Target, a CopG family ribbon-helix-helix protein: MSKIISISMSEELLDGIDRIQRELGFSGRSEVIRAGIRMLMADSRERERLTGDISSILLLVHAQNVEDTVTEIKHQFEEVVSTHVHHHLREDKCLEILILSGDARRIKRLVEMFQTTGKMEYIKLIVP

Starting nanobody (both chains numbered sequentially): EVQLVESGGGLVQAGGSLRLSCVASGILNDDSAYAWYRQPPGNERDWVATIIRGSTLYADSVKGRFTVSRDNAKNTLYLQMNSLEPEDTATYYCWDAKENIWGQGTLVTVSS

This is the structural model for those sequences.
């Protein structure tokens, strides 16, 4: 049984959903949103399975005024961060690329720390 | 089913202090990230502080003034708020991020 909810979105995000719907052939906005949520759920389950020492890549996109928070988190988890690339994007946004190596539990805590702030527009952990 | 209940809010003058409590109905999960958020009147919830095991993180606006902590024996999270400013006026919520459980909130009003 489905439930109907209302969600506030920026016009930019809504335009992006409409573009994705057309390009990928989804039946409607709701299907795009559901597909996106399923992808996030799958990523979360994959992270929970990680054990031992791993190498990974963490991608973050955030507003420029969040840089100090990123620096603080990086400092607290220095032992797992081997490389950090910071790149300015359009519209006062920043891309962070972190090459991570070390204990999977520490890496998961690093990701959770970023997630709890609610300030990351995009967050993706890639395990090669 | 775990529930979170905040308390300790109230009216305080600028420069004052309050300590908020967040009592869990069960045992605090050592693997969960816990956070405090606040919602100023007419605004969206905004992140305040996070605690994961022994690691803490604070929003720039509260750093140095607020301290988050946990007491596992009492299944309670605390937010010690010092040097309060009128901008700190908000409903404060505690959040279990892993289980996605929010408390009902406690109101803090800071007067000039």
């Amino acid at each position: 049984m489905s439930k109907i909810i209302s969600i506030s979105m920026s016009e930019e995000l809504l335009d992006g959903i409409d573009r994705i719907q057309r390009e990928l052939g989804f039946s409607g906005r709701s299907e795009v949103i559901r597909a996106g949520i399923r992808m996030l759920m799958a990523d979360s389950r994959e992270r929970e399975r990680l054990t031992g020492d791993i190498s990974s890549i963490l991608l973050l996109v955030h507003a420029q005024n969040v840089e100090d928070t990123v620096t603080e988190i990086k400092h607290q988890f220095e032992e797992v961060v081997s490389t950090h690339v910071h790149h300015h994007l359009r519209e006062d946004k920043c891309l962070e690329i972190l090459i991570l190596s070390g204990d999977a539990r520490r890496i998961k805590r690093l990701v959770e720390m970023f997630q709890t702030t609610g300030k990351m527009e995009y967050i993706k952990l890639i395990v090669p | 089913e775990v529930q979170l209940v905040e308390s300790g809010g109230g009216l305080v003058q600028a420069g004052g202090s309050l300590r908020l409590s967040c009592v869990a109905s069960g045992i605090l999960n050592d693997d969960s990230a816990y956070a405090w958020y606040r919602q100023p009147p007419g605004n969206e919830r905004d992140w305040v502080a996070t605690i994961i095991r022994g690691s803490t993180l604070y929003a720039d606006s509260v750093k140095g003034r607020f301290t988050v902590s946990r007491d596992n024996a009492k299944n309670t999270l605390y937010l010690q708020m010092n040097s309060l400013e009128p901008e700190d006026t908000a409903t404060y919520y505690c959040w279990d991020a892993k289980e996605n459980i929010w408390g009902q909130g406690t109101l803090v009003t800071v007067s000039s």

All structures and effects on binding were computed, not measured by experiment.

## Candidate 1

Relative to the starting nanobody, replacing Ile52 with Val and Leu57 with Trp sharply lowered predicted affinity. These CDR2 residues had shared target Met113, with Ile52 also meeting target Arg109 and Glu112, and Leu57 meeting target Glu72 and Ile73. No reliable complex emerged to show new contacts.

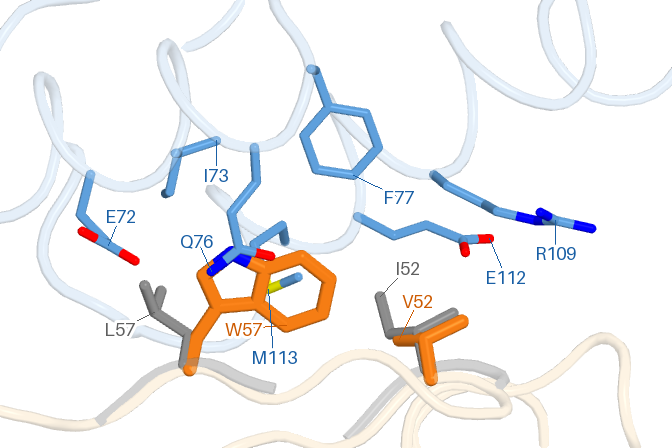
Ile52 to Val and Leu57 to Trp, overlaid on the earlier pose near target Met113, with old side chains gray, new ones orange and target residues blue. The close-ups each come from a single predicted structure, whose polar contacts are dashed; only those that persist from model to model count as bonds in the text.

## Candidate 2

Asp31 to Gly, Ser55 to Lys and Leu57 to Arg seemed to diminish modelled affinity greatly. The binding mode was uncertain, but Lys55 may have been repelled by target Arg106, which the serine had grazed, and Arg57 may have suited the leucine's largely nonpolar site poorly.

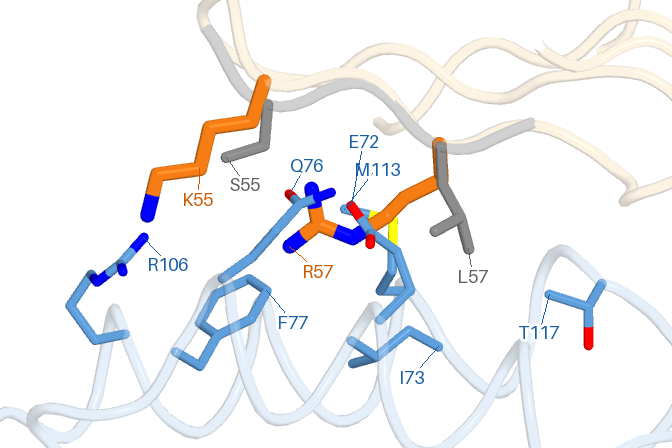
Ser55 to Lys and Leu57 to Arg, overlaid near target Ile73 and Arg106.

## Candidate 3

Engineered into the starting design, Ser55 to Asn and Ala97 to Leu loosened predicted binding considerably. Both original residues had made only glancing contacts, Ala97 in CDR3 with target Thr116. Without a dependable structure, the loss remained unexplained.

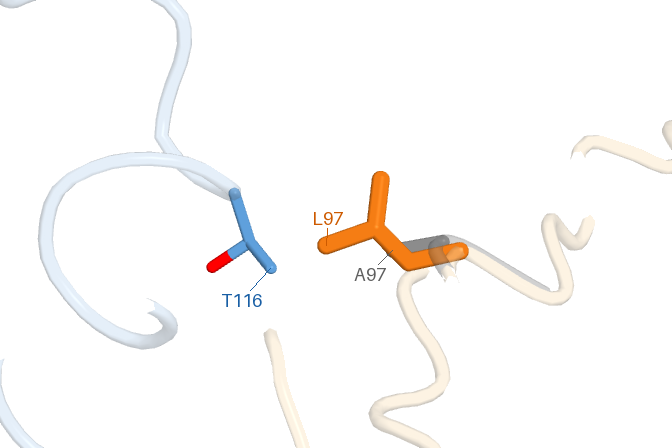
Ala97 to Leu, overlaid beside target Thr116.

## Candidate 4

Against the same baseline, Asp31 to Tyr, Thr50 to Gln and Ala97 to Gln greatly lowered computed affinity. Binder Thr50 had rested against target Met113 and hydrogen-bonded to target Thr116. The larger side chains may have crowded the interface, although the candidate could not be placed reliably.

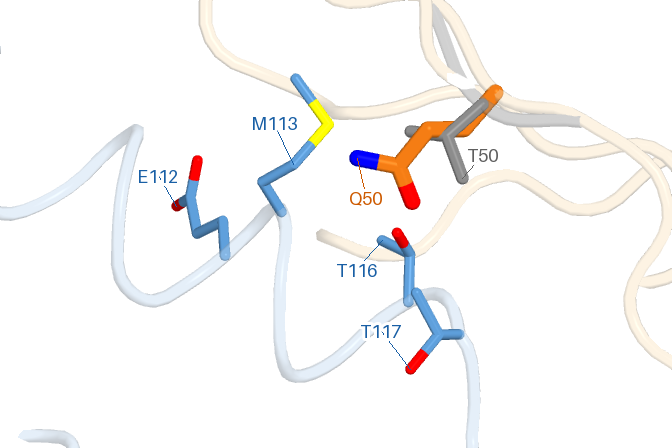
Thr50 to Gln, overlaid near target Met113 and Thr116.

## Candidate 5

Ala33 to Gly and Arg53 to Asp appeared to enhance predicted affinity, and this candidate became the current lead. Binder Arg53 had held a positive charge near target Arg105 and Arg109. Asp53 instead formed a salt bridge with Arg109, as did binder Asp31. Turning repulsion into attraction was a plausible cause, though it was not separated from Gly33 in CDR1, which only brushed target Glu112.

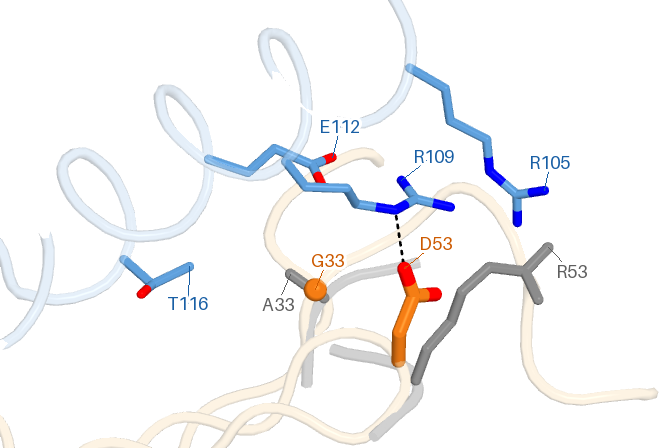
Arg53 to Asp and Ala33 to Gly, with target Arg105, Arg109 and Glu112.

## Candidate 6

Introduced into the current lead, Asp53 to Pro, Thr56 to Ser and Leu57 to Ala greatly weakened modelled binding. Ser56 kept the backbone hydrogen bond to target Gln76, but Pro53 lost the salt bridge to target Arg109, and Ala57 no longer reached target Glu72. These losses presumably outweighed contacts gained elsewhere.

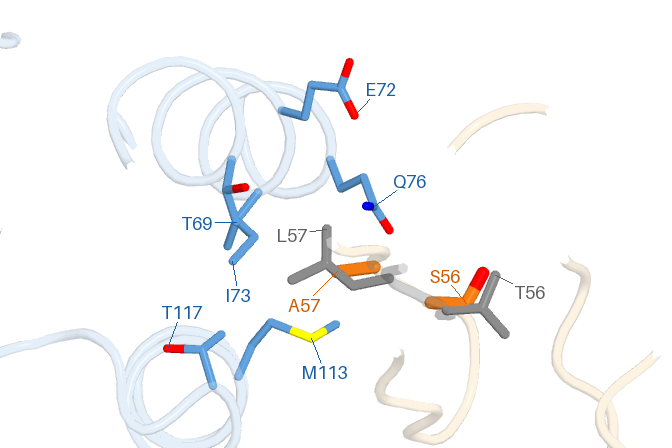
Thr56 to Ser and Leu57 to Ala, with target Glu72, Ile73 and Gln76.

## Candidate 7

Compared with the current lead, Ser32 to Leu, Gly33 to Arg and Leu57 to Trp lowered predicted affinity steeply. No trustworthy pose was obtained. Tryptophan may have been too bulky for the leucine's place against target Ile73 and Met113.

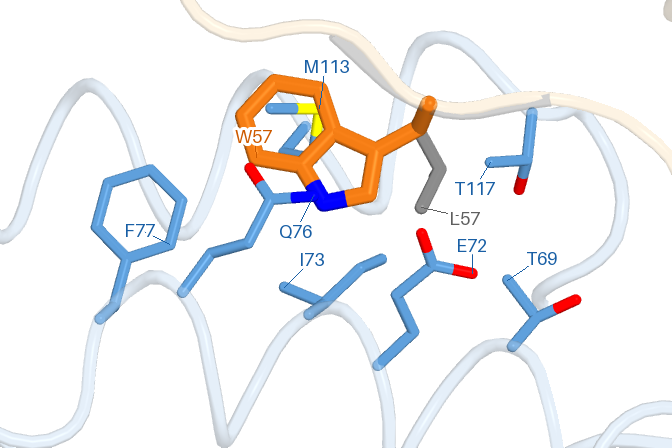
Leu57 to Trp, overlaid near target Ile73 and Met113.

## Candidate 8

Thr50 to Asn, Ile52 to Leu and Leu57 to Ile seemed to diminish computed affinity severely. All three kept their target partners, including the hydrogen bond from position 50 to Thr116, and Ile57 also reached target Gln76. The contacts did not explain the decline.

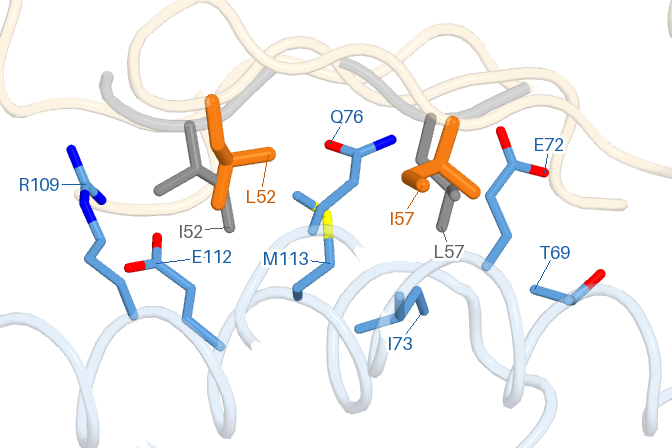
Ile52 to Leu and Leu57 to Ile, with target Ile73, Gln76 and Met113.

## Candidate 9

Built into the current lead, Asp30 to Glu and Ser55 to Ala loosened predicted binding substantially. Glu30 made no lasting contact, while Ala55 settled against target Gln76 and Phe77. Despite new salt bridges elsewhere, framework Tyr37, Asp46 and Trp47 lost their respective contacts with target Thr116, Lys119 and Thr117, suggesting that the framework's grip mattered.

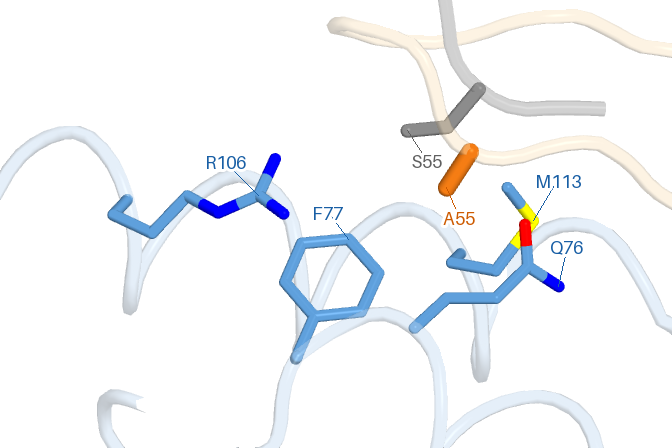
Ser55 to Ala, with target Gln76 and Phe77.

## Candidate 10

With the current lead as baseline, Asp30 to Glu and Ile52 to Phe lowered expected affinity. Glu30 stayed peripheral, and Phe52 met target Arg109, Glu112 and Met113 as isoleucine had. The contacts offered no clear cause.

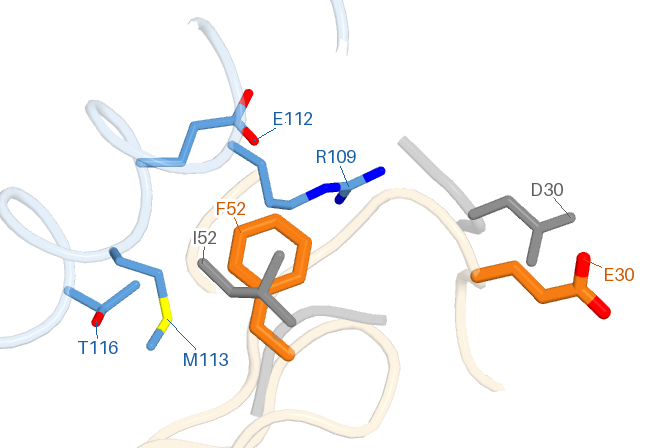
Asp30 to Glu and Ile52 to Phe, with target Arg109, Glu112 and Met113.

## Candidate 11

Ile52 to Tyr, Leu57 to His and Trp95 to Thr appeared to reduce predicted affinity greatly. More polar rings replaced both aliphatic side chains at target Met113, and CDR3 lost the large ring that had lain against target Thr116. Poorer hydrophobic packing was plausible, but the pose was unresolved.

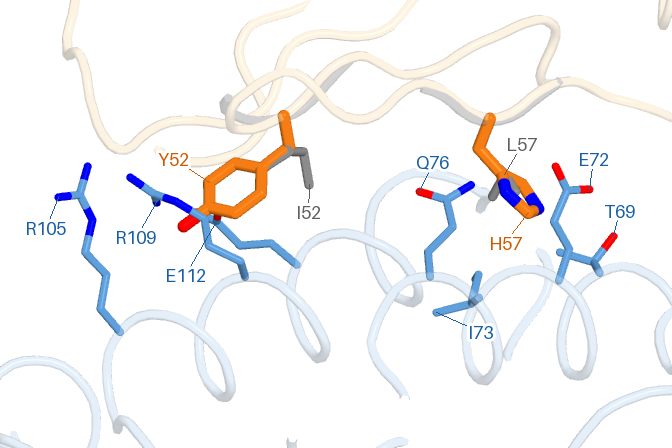
Ile52 to Tyr and Leu57 to His, overlaid near target Ile73 and Arg109.

## Candidate 12

In the current lead, Ile52 to Leu, Leu57 to Asp and Ala97 to Pro roughly preserved modelled binding, and were not carried forward. The nanobody sat differently: Asp57 paired with target Arg106 and Arg109, Leu52 added a backbone hydrogen bond to Arg109, and Pro97 grazed target Thr69 and Thr117. Charge pairing may have offset the lost Leu57 packing.

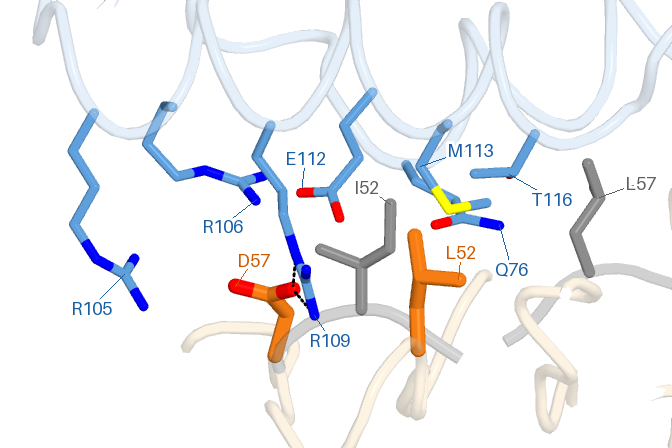
Ile52 to Leu and Leu57 to Asp, with target Arg106 and Arg109.

## Candidate 13

Relative to the current lead, Asp53 to Arg and Leu57 to Asp sharply lowered predicted affinity. The pose again shifted, with Arg53 bridging to target Glu112 and Asp57 to target Arg106. These pairs apparently could not replace the nonpolar packing of Leu57 and the bridge from Asp53 to target Arg109.

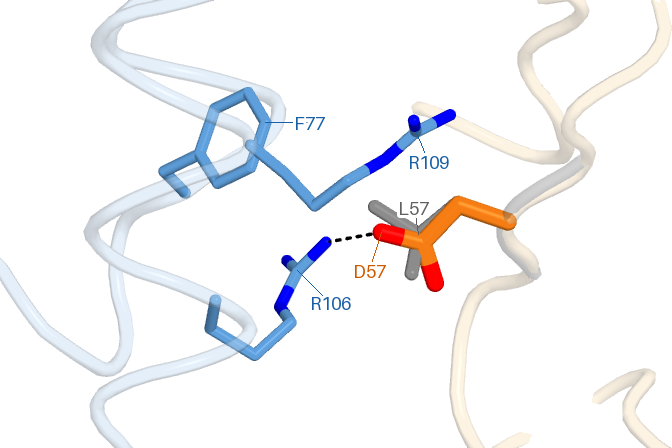
Leu57 to Asp near target Arg106 and Arg109, with the earlier binder laid onto the candidate's pose.

## Candidate 14

Ile52 to Phe and Leu57 to Val seemed to diminish computed affinity. Both positions retained their partners, although binder Asp53 lost its packing against target Arg109. Together with candidate 10, this suggested that phenylalanine fitted less well, but it was never tested alone.

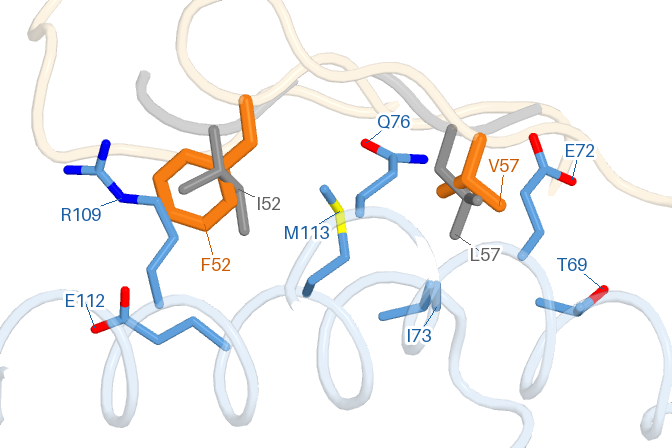
Ile52 to Phe and Leu57 to Val, with target Ile73, Arg109 and Met113.

## Candidate 15

Engineered into the current lead, Asp31 to Ser, Asp53 to Leu and Leu57 to Ile greatly loosened predicted binding. No credible complex was found. Removing both carboxylates that had paired with target Arg109 probably contributed.

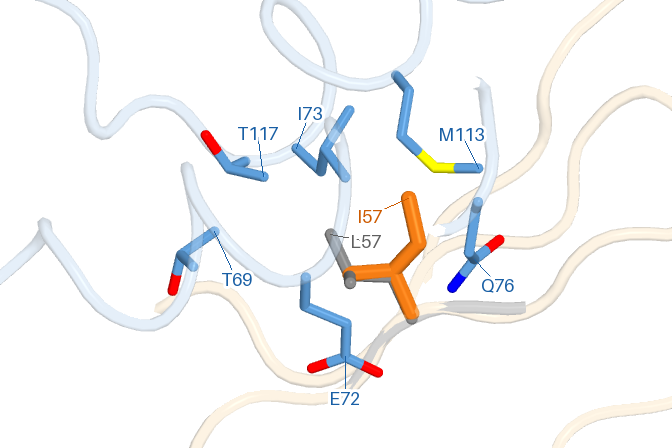
Leu57 to Ile, overlaid near target Glu72, Ile73 and Met113.

## Candidate 16

Against the current lead, Thr50 to Gly and Asp53 to Lys lowered modelled affinity severely. The new contacts could not be assigned. However, glycine lacked the hydroxyl to bond with target Thr116, and lysine likely restored repulsion near target Arg109.

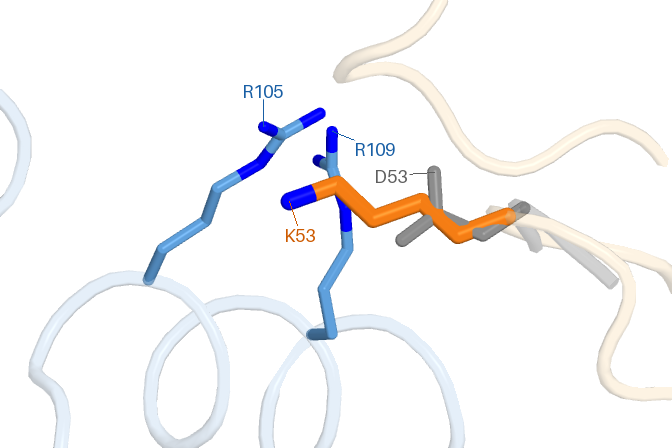
Asp53 to Lys, overlaid near target Arg105 and Arg109.

## Candidate 17

Thr50 to Ser and Ala97 to Leu appeared to enhance predicted affinity, and both joined the current lead. Ser50 gave up packing but kept the hydrogen bond to target Thr116. Leu97 lay against target Glu112 and Thr116, plausibly filling space that alanine had left open. Binder Asp31 also gained a salt bridge to target Arg105. Leu97 had fared poorly in candidate 3, so any benefit seemed to depend on the accompanying residues.

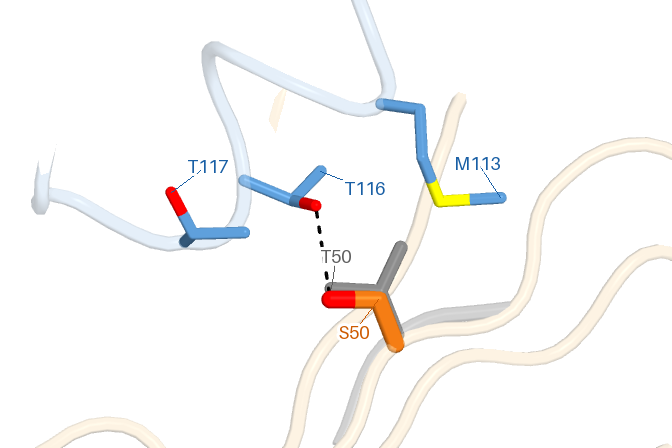
Thr50 to Ser, with target Met113 and Thr116.

## Candidate 18

Added to the current lead, Asn29 to Asp, Gly33 to Ala and Ser55 to Asn tightened predicted binding, and all were retained. Asn55 hydrogen-bonded to target Gln76 and Arg106, which the shorter serine had only skimmed. Asp29 made no stable contact, and the restored Ala33 made only marginal ones. Binder Asp30 and Ser32 gained backbone hydrogen bonds to target Arg105 and Arg109, respectively, while Asp31 lost its bridge to Arg109. The added hydrogen bonds may explain the gain, though Asn55 had also been present in candidate 3 and probably depended on context.

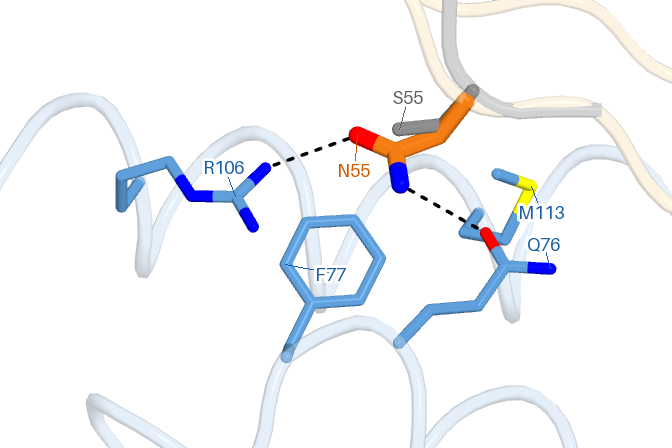
Ser55 to Asn, with target Gln76 and Arg106.

## Candidate 19

With the updated lead as baseline, Asn55 to Asp and Leu97 to Phe greatly lowered computed affinity. Phe97 kept the leucine's partners. Asp55 formed salt bridges with target Arg106 and Arg109 but lost the hydrogen bond to target Gln76. Binder Asp30 and Asp31 also lost bonds to the target's arginines, suggesting that the added charge disturbed the CDR1 network.

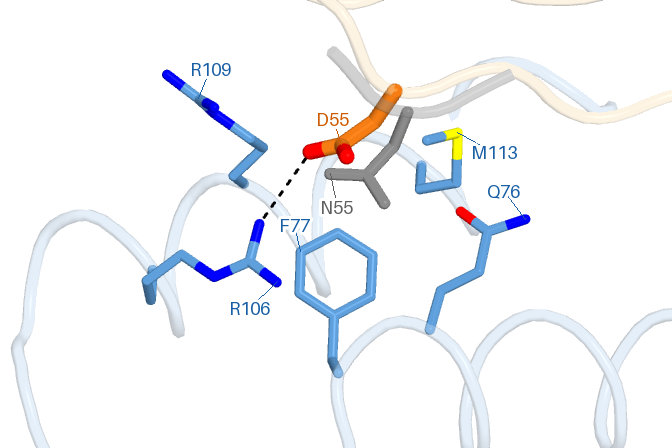
Asn55 to Asp, with target Gln76, Arg106 and Arg109.

## What the predictions favored

Candidate 18 was the best overall, with far stronger predicted binding than the start. It carried Asn29 to Asp, Thr50 to Ser, Arg53 to Asp, Ser55 to Asn and Ala97 to Leu.

Final sequence: EVQLVESGGGLVQAGGSLRLSCVASGILDDDSAYAWYRQPPGNERDWVASIIDGNTLYADSVKGRFTVSRDNAKNTLYLQMNSLEPEDTATYYCWDLKENIWGQGTLVTVSS

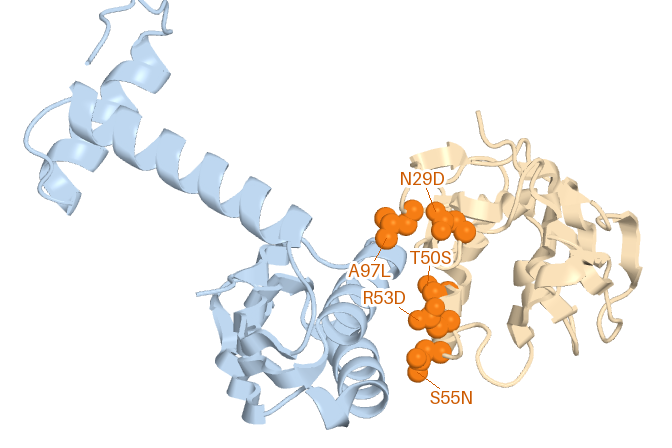
The final complex, with the target pale blue, the binder pale orange and side chains that differ from the start as orange spheres.

The predictions favored acidic binder residues at 31 and 53 facing target Arg105 and Arg109, supported by CDR1 backbone hydrogen bonds, and a neutral amide at 55 linking target Gln76 and Arg106. Aliphatic Ile52 and Leu57 covered the patch around target Met113. Around target Thr116, the preferred binder combined a small hydroxyl side chain at 50 with hydrophobic Trp95 and Leu97, while framework Tyr37, Asp46 and Trp47 held the target from Thr116 to Lys119.

The predictions disfavored candidates with a positive or nonpolar residue at 53, aromatic rings at 52 or 57, a charge at 55, or new loop contacts gained at the framework's expense. Even conservative exchanges at 52 and 57 brought no improvement. Because replacements were always made in groups, these preferences applied most securely in combination.